The target is the Ig-like V-type domain of human hepatitis A virus cellular receptor 1: SVKVGGEAGPSVTLPCHYSGAVTSMCWNRGSCSLFTCQNGIVWTNGTHVTYRKDTRYKLLGDLSRRDVSLTIENTAVSDSGVYCCRVEHRGWFNDMKITVS

The starting design is a 93-residue minibinder: MKKISKKSKKELLKLLKKWYSSIEKGESKSKIKKVTQQITNHKEFDNASENFRFLVRNAGGAAIKLLGSGKYKKFVKELKKEYPPVLKEFLNQ

Predicted starting complex, target first:
């Protein structure tokens, strides 16, 4: 998980990179749960962003190069806290979770 | 607009409850795999919510990997926390 803190500022980028094929991924506000994204703020299907809770949440990295880093624009004190990047590989027997603090 | 027919919703709900019970009871790997595949191969599985799909894929896979290990009890404890919100969301879909 990556901690976002301090006073309001411009943009902050929370790193998340993975390897392998991915069927979906989410960014979660708060620590990761084991199986789901209970407070998911950004979702992808592996190639496209499919949900974004706030327009300030952007995935500006190259999804084809497996960069799903989260950029939070116009950060505020309320954005402080723990964020978790959860990545699922294709198929259903090979789960991988990447926690970014 | 991803809708699930009333018939398919009933089928998936029955399978999900069977799936959860088989994992909670620690049945065999073959039984857990079979019911997990019945859900993931269902014609309307892709129309279920993302967390429904995440739960079945992630916990179904983990159960098969961990069954018989010293980590299985803790795994089931965590599943018990995450299953009810997913079930509630599915029932309201």
């Amino acid at each position: 998980s990556v901690k976002v803190g301090g006073e309001a500022g411009p943009s902050v980028t929370l790193p998340c990179h993975y390897s392998g094929a991915v069927t979906s991924m989410c960014w979660n506000r708060g620590s990761c749960s084991l199986f789901t994204c209970q407070n998911g703020i950004v979702w992808t299907n592996g190639t496209h962003v499919t949900y974004r809770k706030d327009t300030r949440y952007k995935l500006l990295g190259d999804l084809s190069r497996r960069d799903v880093s989260l950029t939070i624009e116009n950060t505020a004190v309320s954005d402080s806290g723990v964020y978790c990047c959860r990545v699922e590989h294709r198929g259903w027997f090979n789960d991988m979770k990447i926690t970014v603090s | 607009m991803k809708k699930i027919s009333k018939k398919s919703k009933k089928e998936l709900l029955k399978l999900l409850k069977k799936w959860y019970s088989s994992i909670e009871k620690g049945e065999s790997k073959s039984k857990i795999k079979k019911v997990t595949q019945q859900i993931t191969n269902h014609k309307e599985f892709d129309n279920a919510s993302e967390n429904f799909r995440f739960l079945v894929r992630n916990a179904g896979g983990a159960a098969i990997k961990l069954l018989g290990s010293g980590k299985y009890k803790k795994f089931v404890k965590e599943l018990k926390k995450e299953y009810p919100p997913v079930l509630k969301e599915f029932l309201n879909q």

The site consists mostly of two target loops, one carrying L34, F35 and T36 and the other W92, F93 and D95, with E88 and the strand residue W43 nearby. Binder helix 3 spans the site, helix 2 meets target W92, and helix 4 meets the F35 loop. All structures and changes in binding described here are computed predictions, unconfirmed by measurement. Each step alters the parent sequence, meaning the best design up to that point.

## Step 1: position 78

Does E78→I reduce the binder's affinity for the target? Yes, predicted affinity decreases. The glutamate on helix 4 rests against target L34. Isoleucine might seem a natural partner for leucine, but the variant cannot be placed reliably, so contacts do not explain the loss.

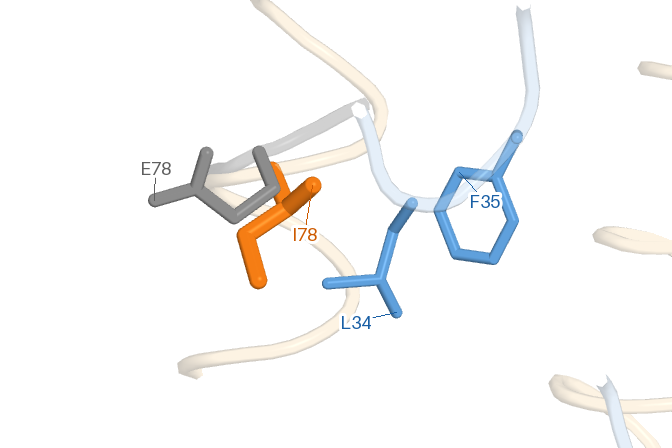
E78→I beside target L34 and F35, with the old side chain in gray, the new one in orange and target residues in blue. The close-ups each come from a single predicted structure, whose polar contacts are dashed; the description keeps to bonds found in a majority of the models.

## Step 2: position 64

Would I64→W hurt the binder's grip? No, binding is expected to hold steady. The isoleucine on helix 3 touches target W92 and F93, while tryptophan meets only W92. The larger ring brings no apparent benefit, and I64 stays.

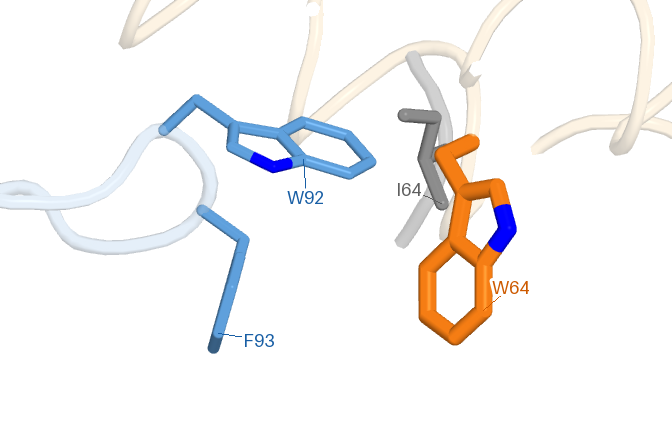
I64→W with target W92 and F93.

## Step 3: position 64

Does the I64→M variant bind better or worse than the parent sequence? Neither; predicted binding is about the same. Methionine, also nonpolar, preserves the contacts with target W92 and F93. The replacement is not adopted at this step.

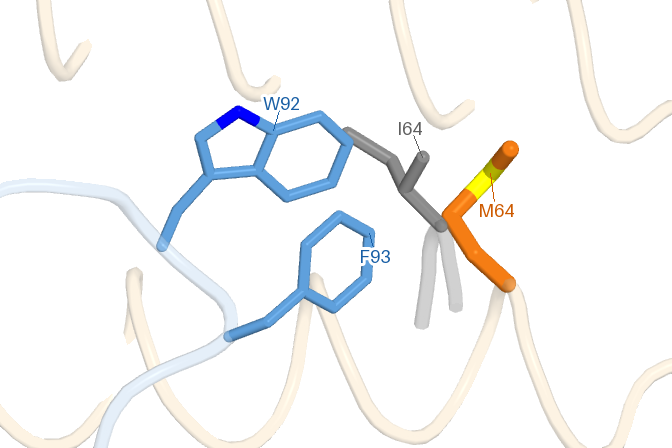
I64→M beside target W92 and F93.

## Step 4: position 58

Does N58→H lower affinity? Yes, computed affinity falls. The asparagine on helix 3 hydrogen-bonds to the backbone of target F35 and lies against F35 and D95. The variant has no dependable structure, but a bulkier ring may be unable to reproduce the small amide's bond.

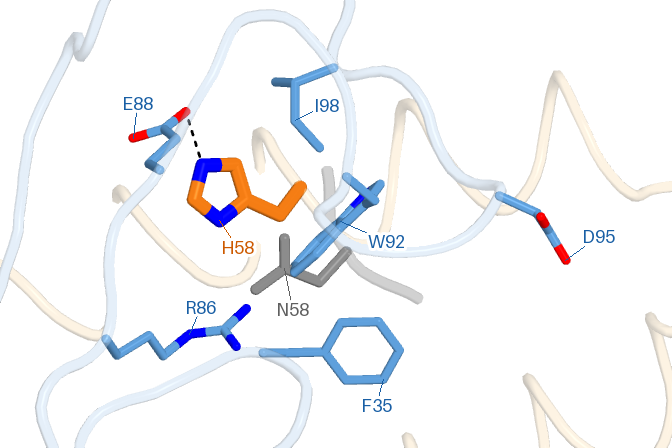
N58→H among target F35, E88, W92 and D95.

## Step 5: position 75

Would F75→M weaken the binder's hold? No, it is predicted to improve it, and M75 joins the parent sequence. Both side chains reach from helix 4 to target F35. Elsewhere, binder A62 takes over from I64 against target F93, and binder R57 loses contact with target W92. A flexible chain may fit around F35 more easily than a rigid ring.

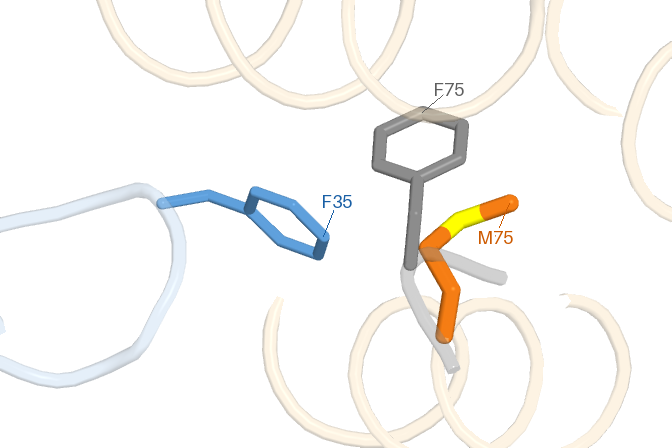
F75→M next to target F35.

## Step 6: position 36

Is the T36→M variant a better or worse binder than the parent sequence? Neither; the two are predicted to bind about equally, so the threonine stays. Either residue on binder helix 2 leans on target W92. A salt bridge appears between binder D46 and target R90 without an evident payoff.

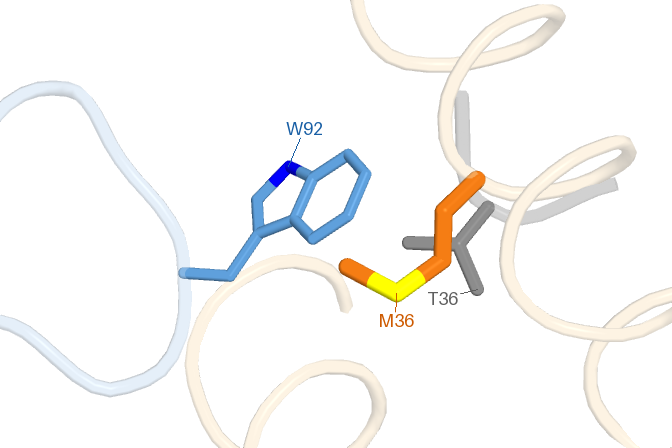
Binder T36→M with target W92.

## Step 7: position 54

Does F54→A reduce affinity? No, predicted affinity increases, and A54 is carried forward. The phenylalanine on helix 3 contacts target T36, W43, R86, V87 and E88, whereas alanine reaches only W43. Binder E50 gains a hydrogen bond to target T50 and binder N58 meets target E88, although binder K33 and N51 lose some packing. The ring may have crowded this partly polar patch, so more contact need not mean a better fit.

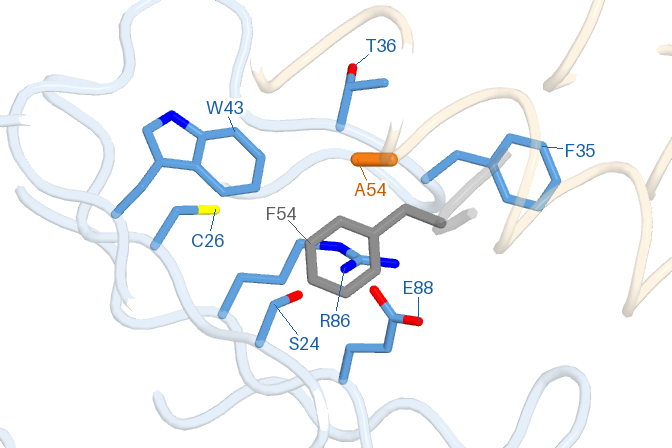
F54→A facing target T36, W43, R86 and E88.

## Step 8: position 51

Would N51→Q hurt the binder's grip? Yes, it is expected to weaken binding. Both amides touch target T36 from helix 3, but only asparagine hydrogen-bonds to the backbone of target C37. The extra methylene probably carries the amide out of bonding position.

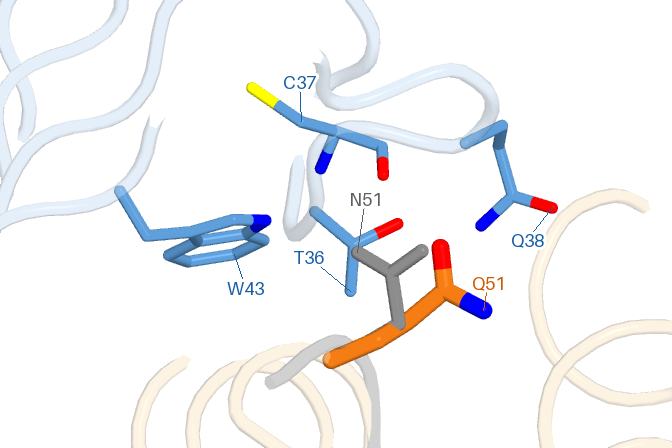
N51→Q near target T36, C37, Q38 and W43.

## Step 9: position 59

Does the A59→F variant bind better or worse than the parent sequence? Far worse; predicted binding drops sharply. The alanine on helix 3 sits directly against target F35. No trustworthy arrangement emerges for the variant, though a plausible reading is that the new ring takes space F35 needs.

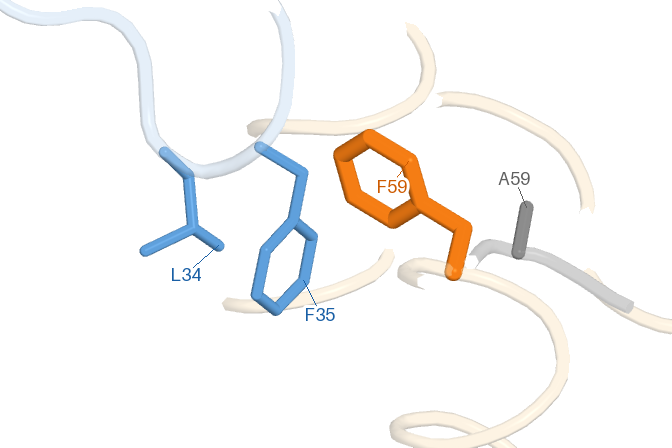
A59→F beside target L34 and F35.

## Step 10: positions 50 and 82

Does E50→R/E82→R cost the binder affinity? Yes, computed affinity falls steeply. On helix 3, R50 keeps the glutamate's contact with target W43 and its hydrogen bond to target T50. On helix 4, E82 bonds to the backbone of target L34, F35 and T36 and to the T36 side chain, while R82 merely rests against F35 and Q38.

Arginine cannot accept hydrogen bonds as a carboxylate does, which makes position 82 the likelier cause, although the replacements are not tested separately.

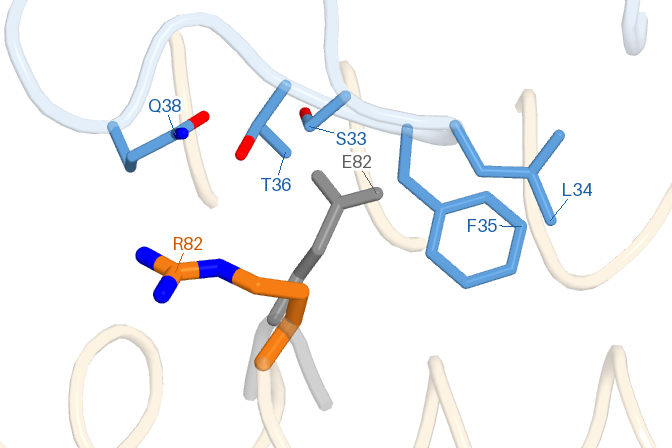
E82→R at target S33, L34, F35, T36 and Q38.

## Step 11: position 51

Would N51→R loosen the binder's hold? Yes, modelled binding weakens. Arginine still touches target T36 and adds W43, but its backbone hydrogen bond goes to Q38 instead of C37. Binder K33 and R57 gain contact with target W92, while binder E50 loses its bond to target T50. As with glutamine, giving up the C37 bond may be what matters.

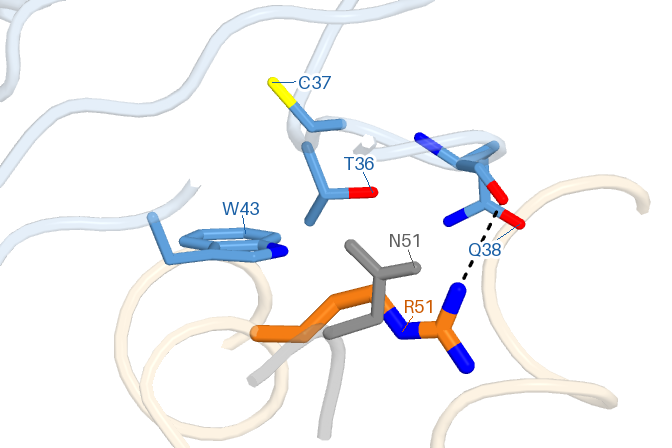
N51→R with target T36, C37, Q38 and W43.

## Step 12: positions 50 and 64

Is E50→Q/I64→M better or worse than the parent sequence? Better; predicted binding improves, and both replacements are kept. Q50 gives up the hydrogen bond to target T50 but touches target S24 as well as W43. M64 lies against target W92 as isoleucine does, and binder R53 gains a salt bridge to target E88.

Removing a negative charge near E88 may help. The neutral result for I64→M in step 3 also points toward position 50, but it comes from a different parent sequence, so the credit is uncertain.

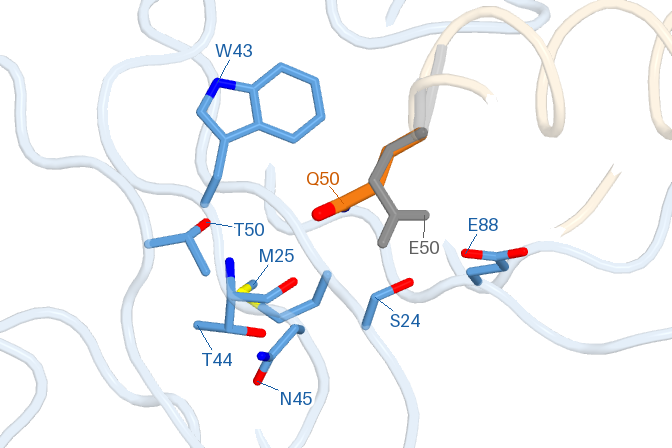
E50→Q near target S24, W43, T50 and E88, with the old binder laid onto the new pose.

## Step 13: position 82

Does E82→M reduce affinity? Yes, the predicted decrease is large. Methionine lies along target S33, L34, F35 and Q38 but makes none of the glutamate's hydrogen bonds to that loop. Binder N58 also loses its bond to the backbone of target N94. Nonpolar contact seems a poor substitute for a carboxylate that engages backbone NH groups.

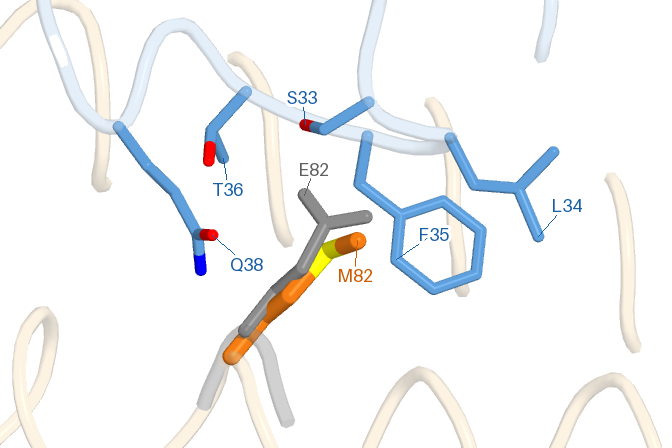
E82→M at target S33, L34, F35, T36 and Q38.

## Step 14: positions 59 and 61

Would A59→L/G61→Q hurt the binder's grip? Yes, it is expected to weaken binding greatly. In the parent sequence, helix 3 places A59 against target F35, and G61 just grazes target W92 and F93. The variant's placement is too uncertain to read. Both replacements add bulk where the helix runs close to the target, so crowding is plausible, but neither can be singled out.

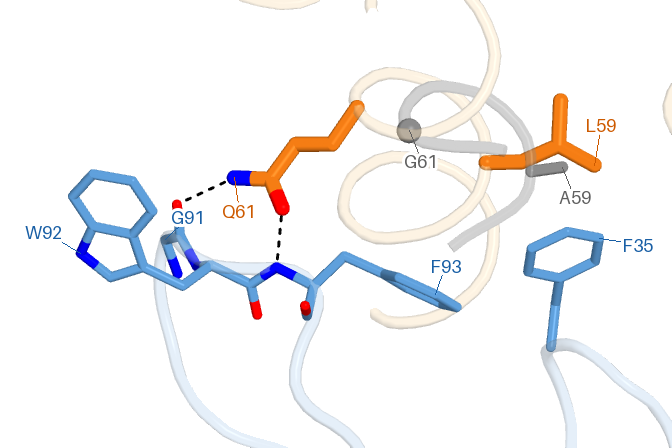
A59→L/G61→Q with target F35, G91, W92 and F93.

## Step 15: position 37

Does the Q37→M variant bind better or worse than the parent sequence? Neither; computed binding is much the same, and Q37 remains. Glutamine and methionine both reach target W92 from helix 2, suggesting that this contact depends little on whether the side chain is polar.

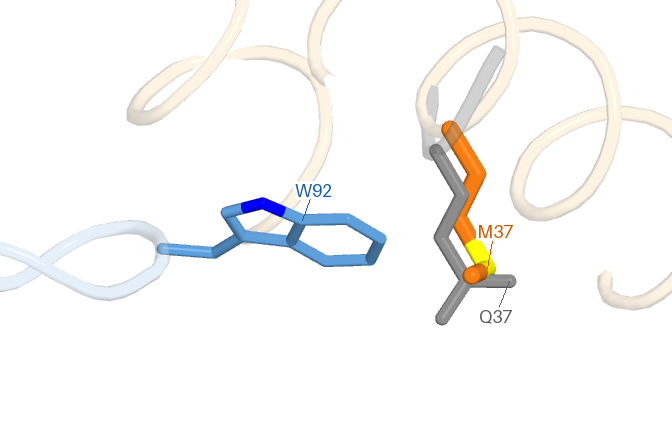
Q37→M next to target W92.

## Step 16: position 57

Does R57→Y lower affinity? Yes, predicted affinity drops a long way. In the parent sequence, this helix 3 arginine forms salt bridges with target E88 and D95, hydrogen-bonds to the H89 backbone and lies against W92, while its own backbone bonds to that of target F93. Tyrosine only brushes target R90, W92 and F93, and binder K33 and Q37 lose touch with W92. The acidic patch appears to need the positive charge and reach that arginine supplies.

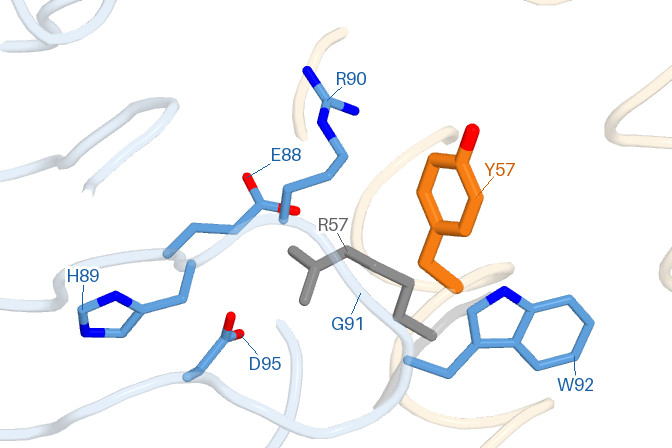
R57→Y among target E88, H89, R90, W92 and D95.

## Step 17: positions 55 and 62

Would L55→F/A62→G weaken the binder's hold? Yes, modelled binding declines. On helix 3, F55 meets target F35 and T36 just as leucine does, while G62 retains little of alanine's contact with target F93. Among other shifts, binder Q50 parts from target S24 and binder K33 from target W92. The larger ring, the missing methyl or glycine's low helix propensity could each contribute.

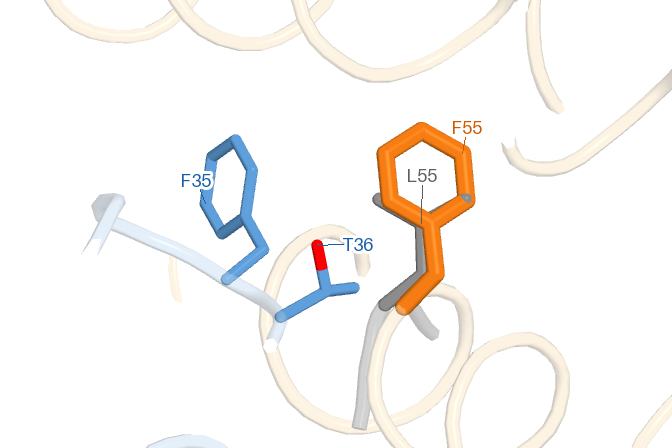
L55→F beside target F35 and T36.

## Step 18: position 82

Is the E82→H variant a better or worse binder than the parent sequence? Much worse; predicted binding falls heavily. Histidine keeps contact with target F35 and Q38 and a hydrogen bond to target T36, but loses the bonds to the loop's backbone. Those backbone bonds therefore look like the glutamate's main contribution.

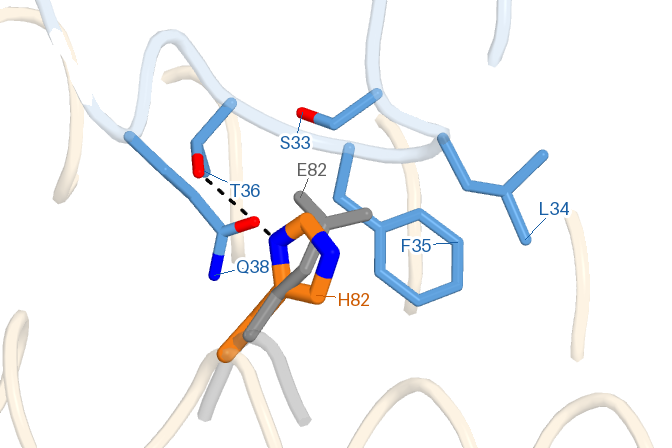
E82→H at target S33, L34, F35, T36 and Q38.

## Step 19: position 50

Does Q50→F reduce affinity? No, computed affinity increases, and F50 is kept. Glutamine touches target S24 and W43, and phenylalanine extends that footprint to M25, C26, R86 and E88. Binder A54 also gains contact with target T36. The broad ring probably covers the surface beside W43 more fully than the amide can.

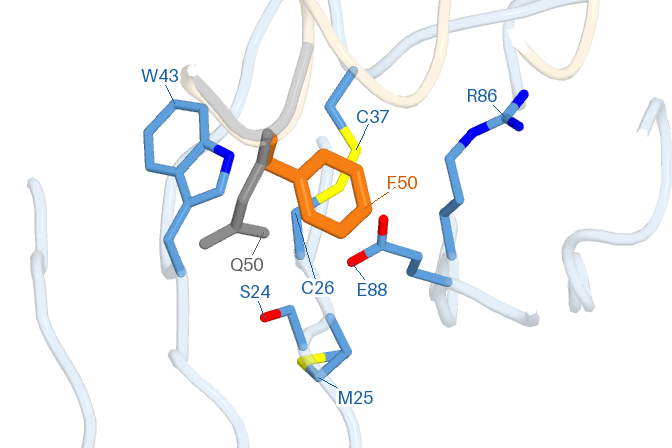
Q50→F with target S24, M25, C26, W43, R86 and E88.

## The resulting design

The best design overall carries E50→F/F54→A/I64→M/F75→M. It is predicted to bind far better than the start, and its interface is modelled with confidence.

Its sequence is: MKKISKKSKKELLKLLKKWYSSIEKGESKSKIKKVTQQITNHKEFDNASFNFRALVRNAGGAAMKLLGSGKYKKMVKELKKEYPPVLKEFLNQ

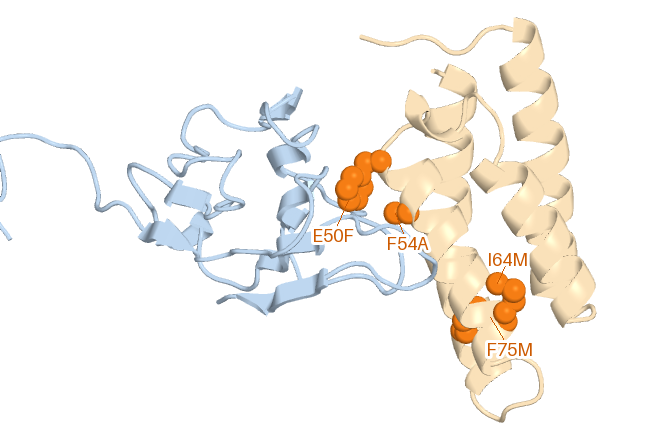
The whole final complex, with the target in pale blue, the binder in pale orange and the side chains that differ from the start as orange spheres.

## What does this target want from a binder?

The predictions favor precise polar anchors. Binder E82 holds the backbone of the target's F35 loop, asparagines at binder positions 51 and 58 bond to the target's main chain, and binder R57 pairs with target E88 and D95. Every variant that replaces one of these is predicted to bind less well, most severely at 57 and 82.

Around those anchors, they favor nonpolar side chains sized to the space: phenylalanine at binder position 50 beside target W43, alanine at 54, and methionine at 75 against target F35. Binder positions 36, 37 and 64, which face target W92, tolerate the alternatives tried.

The predictions argue against bulk at binder position 59 and against isoleucine in place of E78. They also support keeping binder L55, G61 and A62, though that evidence comes only from paired replacements.